Designing a minibinder for an HK97-gp10 family protein

The target is the HK97-gp10 family putative phage morphogenesis protein from Senegalimassilia anaerobia.

Target sequence: MTVIVNEDNSDEWGRLFESSLRRALEEVGQVAEGYAKRLCPVDTGRLRNSITHVTGYGAKAVYIGTNVEYARYVEMGTSRHKEQPYLRPAAQNHIGQYRAIIENELRNG

Starting binder: QSLLEAFLDRIFDNMDRYARLFFFRGRGGDDDDDEEEDEDDDDVDLFAWKFLGDEDDDDDEEEIRRAAKALAKAIRKKMRRQ

Structure prediction before any mutation:
Amino acid sequence: MTVIVNEDNSDEWGRLFESSLRRALEEVGQVAEGYAKRLCPVDTGRLRNSITHVTGYGAKAVYIGTNVEYARYVEMGTSRHKEQPYLRPAAQNHIGQYRAIIENELRNG
Amino acid sequence: QSLLEAFLDRIFDNMDRYARLFFFRGRGGDDDDDEEEDEDDDDVDLFAWKFLGDEDDDDDEEEIRRAAKALAKAIRKKMRRQ
């Protein structure tokens, strides 16, 4: 049970913390996007070039994704070929790096 | 410093619960009062992975819709820079 609520009037500190977190998540998104592009199977480059990130406003989340119609079949496979994941490992295999990015930004920002 | 560590532990301890794969197909009103029903503006096909985030109310449908629209817009800008 780790709910941290600060009731002190620290609106300036809350804004600074929010700004630092937003920057950190943007950097995480950029790094994760790069990993996803490198893991993406090579074809015409269309899927790889479409991989993009955004950060959520109120949710403090990072999204990496694509609008290419066959992307889900590459990630999850079909009955004809096995999966070749690229989004999931980009997000999950570098957690230590993402944690360090956030920690550095919140500590220094 | 312990506040920072508690915050990081919260985010990364719950990462498997928040990590989600989406299909998002944004079909807004298909009979809005538009002169021409272009599927490009109302139709957002996305395949995305969400990670990091807060447990409370962070899966609000409206927040996901805003994120999907932002993602679609960002993709279109990248693809049109040539």

Every structure and outcome here comes from computer prediction, with nothing measured in the laboratory.

1. What happens when the starting binder, our first baseline, receives F12->D in its first helix and A19->S in a loop? Predicted binding is about the same. F12 lies against the target's I95, Y98, R99 and I102, whereas aspartate keeps only R99, through a salt bridge. S19 adds a hydrogen bond to target Q92, so polar gains may offset lost packing. The baseline stays.

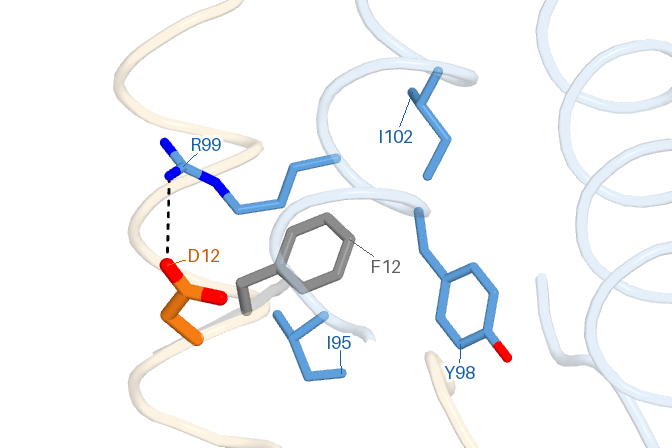
F12->D beside target I95, Y98, R99 and I102, with the old side chain gray, the new one orange and target residues blue. In every panel, a dashed line is a polar contact in that particular model; the discussion ignores those that don't recur across predictions.

2. How does the binder take F51->K in its second strand and the adjacent L52->V? Computed binding drops sharply, and no reliable complex emerges. F51 normally nestles among target V28, A32, V62, I64, A91 and Y98, while L52 only grazes the surface. Burying a charge in that hydrophobic pocket is the likelier cause.

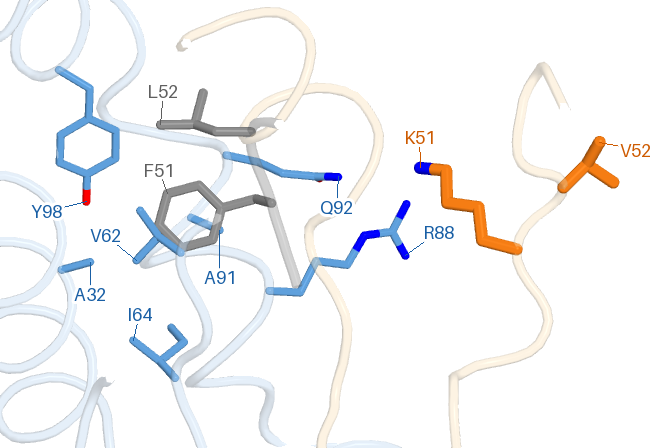
F51->K and L52->V, laid onto the baseline's pose near target A32, V62, I64 and Y98.

3. What about F47->T and A48->M, also in the second strand? The pair is predicted to strengthen binding and becomes the baseline. Threonine gives up phenylalanine's packing on target A71, R72, E75, M76 and L87 but keeps the backbone hydrogen bond to T66. Methionine reaches target Y63, which alanine could not. That packing, or threonine's preference for strands, may explain the gain.

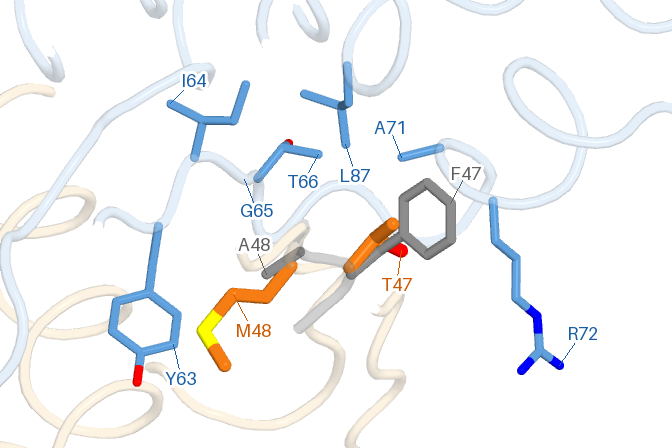
F47->T and A48->M near target Y63, T66, A71 and R72.

4. Does it matter if K50->V joins K73->R and A74->K in the second helix? The modelled interaction hardly changes, and the baseline stands. Valine retains lysine's contact with target Y63 but loses A61. K74 meets target T52 and hydrogen-bonds to the H53 backbone, while position 73 has no lasting contact either way.

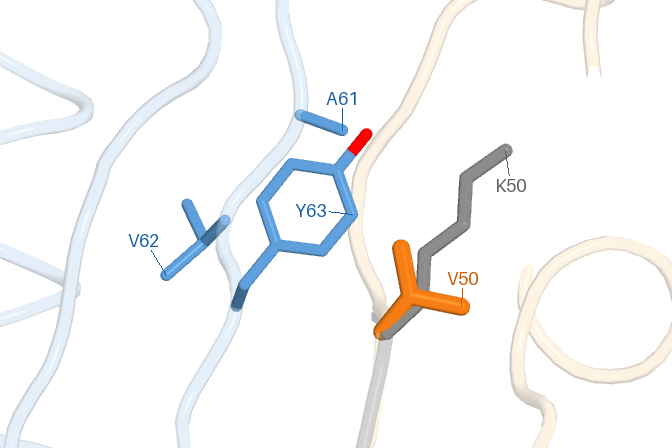
K50->V beside target A61, V62 and Y63.

5. What comes of F12->E with A70->R in the second helix? Computed binding holds level, so neither is kept. Glutamate loses target Y98 and I102 but still touches I95 and forms a salt bridge with R99. R70 adds a hydrogen bond to the target's T55 backbone. Again, an acid seems able to substitute for the ring.

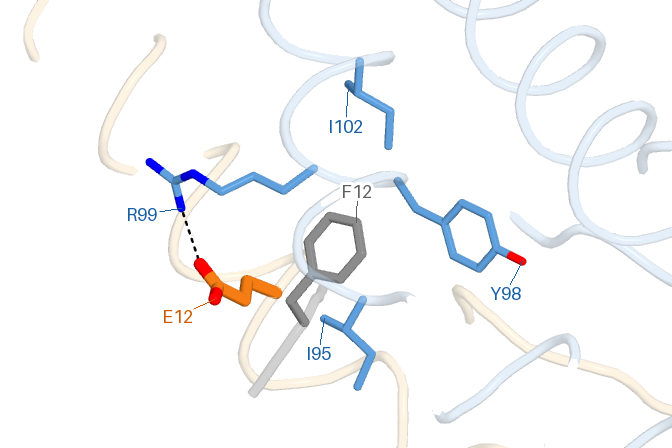
F12->E beside target I95, Y98, R99 and I102.

6. How do L46->R and T47->N in the second strand fare with I64->K in the second helix? This mutant is a poorer predicted binder. Leucine's contact with target N67 gives way to an arginine near the target's R72, where repulsion is plausible. The binder's position 64 also loses target Y63. N47 adds hydrogen bonds to the target's V68 and R72 backbone, apparently too little to compensate.

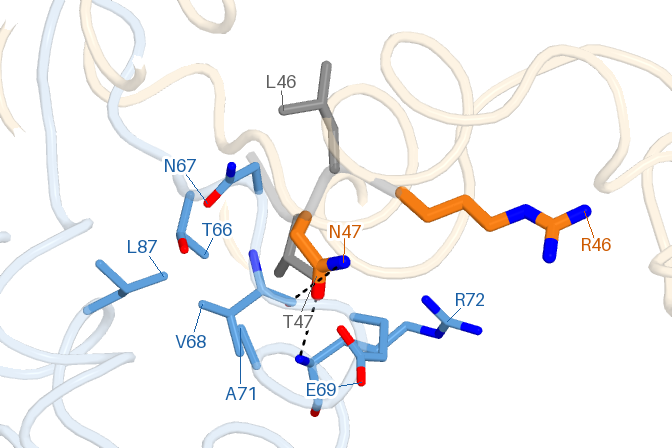
T47->N and L46->R near target T66, N67, V68 and R72.

7. What follows from F12->L and L52->E? They are predicted to weaken binding severely, leaving no dependable pose. Position 12 has already accepted larger chemical changes, so suspicion falls on glutamate. It replaces a leucine resting on target V62, bringing charge to the edge of the hydrophobic pocket.

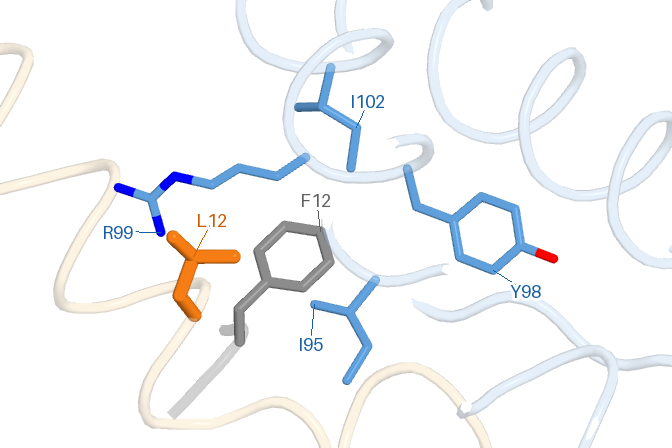
F12->L, laid onto the baseline's pose near target I95, Y98, R99 and I102.

8. Where do L46->E and the second-helix substitution E63->D lead? Computed binding goes down. E46 still touches target N67. The binder's shorter D63 keeps its hydrogen bond to the target's Y57 backbone, but trades packing on Y57 for G56 and a hydrogen bond to Y63. These contacts offer no clear explanation.

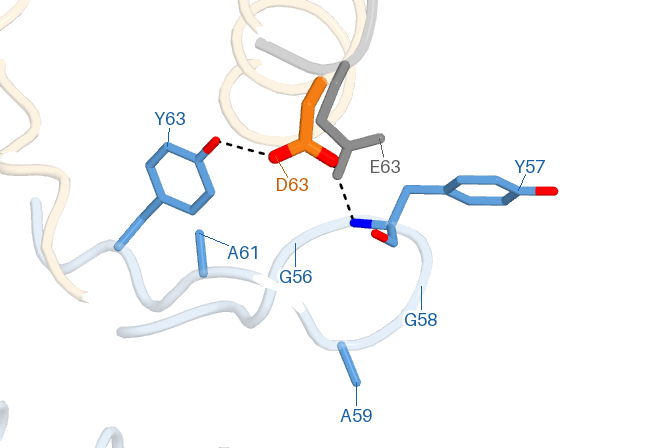
E63->D near target G56, Y57 and Y63.

9. What is the effect of F22->L in the first strand, with D34->E and G53->A in loops? The modelled interaction gets stronger, and all three enter the baseline. L22 only brushes target Y63, and E34 makes no stable contact. A53 barely meets target K60, where glycine made a backbone hydrogen bond. The contacts leave this gain unexplained.

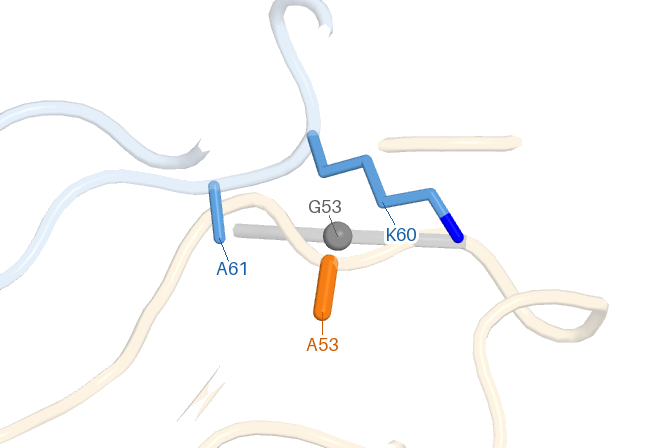
G53->A beside target K60 and A61.

10. What if F12->E is combined with F51->M and the loop substitution D57->E? Predicted binding is essentially unchanged, as is the baseline. Methionine loses target V28 and I64 but keeps A32, V62, A91 and Y98, suggesting that a flexible hydrophobic chain can serve this pocket. E12 again pairs with target R99, while E57 loses aspartate's salt bridge to K60.

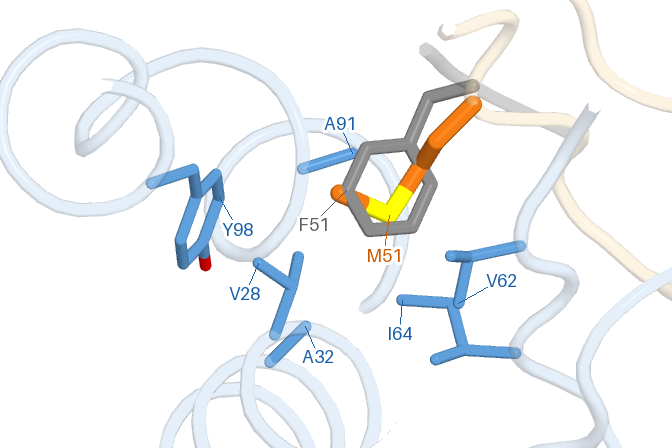
F51->M among target V28, A32, V62, I64, A91 and Y98.

11. How does L8->Y in the first helix do alongside T47->D? The pair is predicted to diminish binding greatly, with no trustworthy pose. L8 fits against target R99, I102 and E103, where tyrosine may be too bulky. Aspartate favors strands poorly and could disturb the backbone pairing with target T66. Either could be responsible.

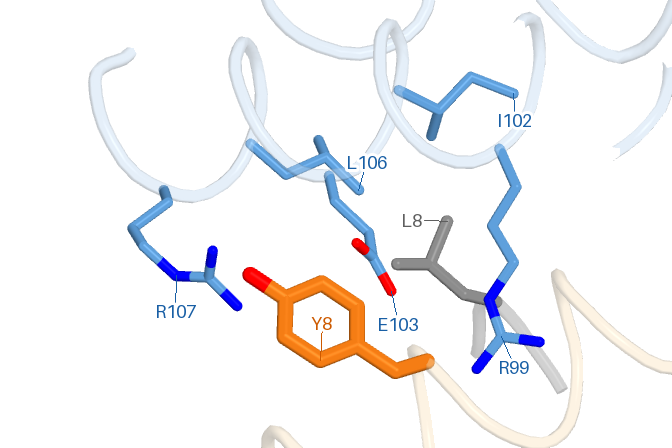
L8->Y near target R99, I102, E103 and L106.

12. What do two added hydroxyls do, through F23->Y in the first strand and F51->Y? The mutant is a far poorer predicted binder, without a convincing pose. F23 rests on target R72 and M76, while F51 occupies the hydrophobic pocket. A hydroxyl may find neither room nor a partner in that pocket, though the two substitutions cannot be separated.

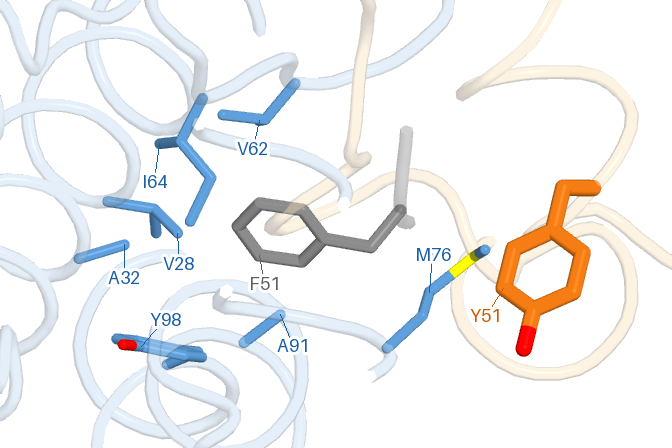
F51->Y, laid onto the baseline's pose among target V28, A32, V62, I64 and Y98.

13. And F51->M with I75->T in the second helix? The modelled interaction gets much weaker. Methionine keeps every pocket contact except target V28 and was tolerated in mutant 10, which points toward I75->T. Threonine still touches target T66 and N67 but swaps T52 for S50. Being smaller and more polar, it probably anchors the helix less well.

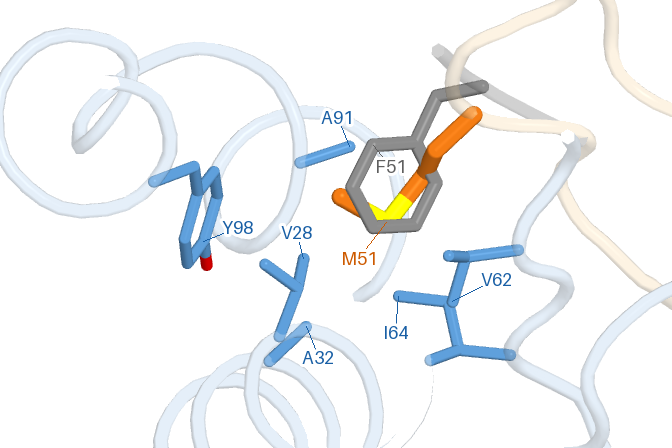
F51->M among target V28, A32, V62, I64, A91 and Y98.

14. What results from W49->E and K50->V in the second strand, plus R66->K in the second helix? Computed binding falls steeply. Position 49 loses its packing on target R88 and its backbone hydrogen bond to I64, touching Y63 instead. V50 now pairs with target V62, suggesting a shifted strand. Since K50->V was tolerated earlier and R66 only skimmed target Y57, losing tryptophan is the likeliest cause.

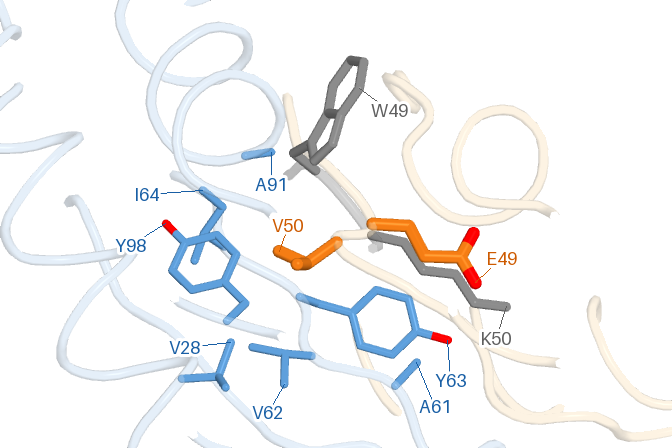
W49->E and K50->V near target V62, Y63 and I64.

15. How do F12->N, F23->Q and K50->L work together? They are predicted to weaken binding substantially. N12 scarcely reaches target I95 and, unlike the acids, cannot form a salt bridge with R99. Q23 keeps target R72 but loses M76, and L50 keeps Y63 but loses A61. Several losses may be adding up.

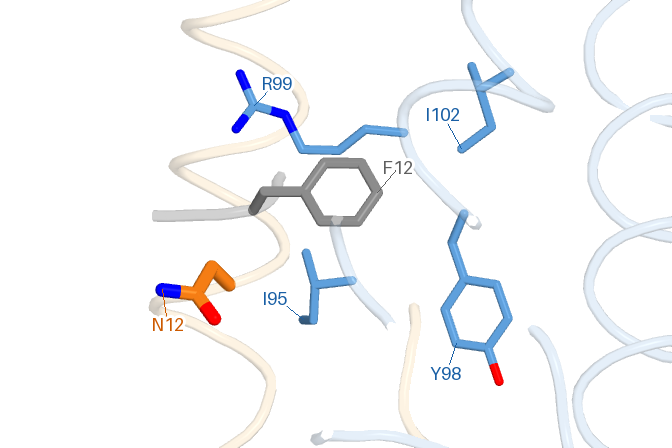
F12->N beside target I95, Y98, R99 and I102.

16. What happens with L46->V and, in the second helix, A67->S? They are predicted to boost binding, and both are kept. Each retains its old partner on the target, N67 for valine and Y63 for serine. Elsewhere, the binder's Q1, F7 and W49 gain target R107, K60 and A91, respectively. Valine may steady the strand, but neither substitution is tested alone.

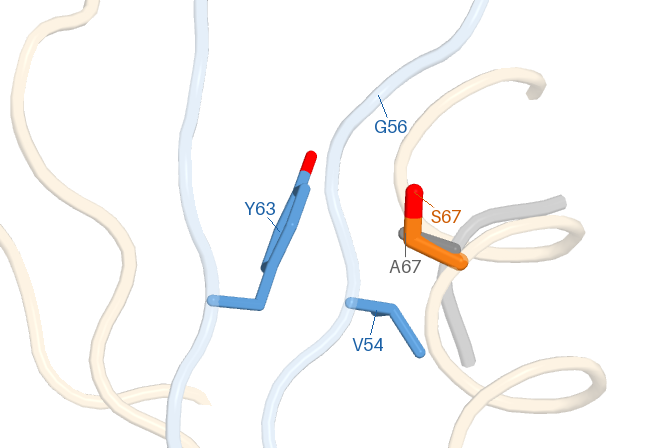
A67->S near target V54, G56 and Y63.

Mutant 16 is the best design overall and a far better predicted binder than the start. It carries F22->L, D34->E, L46->V, F47->T, A48->M, G53->A and A67->S.

Final binder: QSLLEAFLDRIFDNMDRYARLLFFRGRGGDDDDEEEEDEDDDDVDVTMWKFLADEDDDDDEEEIRRSAKALAKAIRKKMRRQ

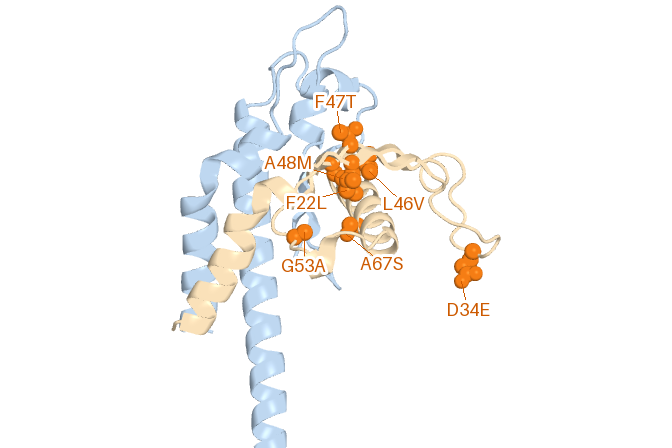
The final complex, with the target pale blue, the binder pale orange and side chains that differ from the start shown as orange spheres.

The predictions favor a binder strand whose positions 47, 49 and 51 pair with the backbone of target T66, I64 and V62. Position 51 suits a hydrophobic side chain, phenylalanine or possibly methionine, supported by W49 against target R88 and L52 against V62. Valine, threonine and methionine at 46 to 48 appear in the best design, though their individual contributions remain uncertain.

Around that strand, the models favor keeping the binder's L8 against target I102, F23 against M76 and I75 against T52. Position 12 accepts either a ring that packs near target I95 or an acid that pairs with R99. They argue against charge at 46, 49, 51 or 52, tyrosine at 8 or 51, aspartate at 47 and threonine at 75, although each of these warnings is inferred from mutants carrying several substitutions.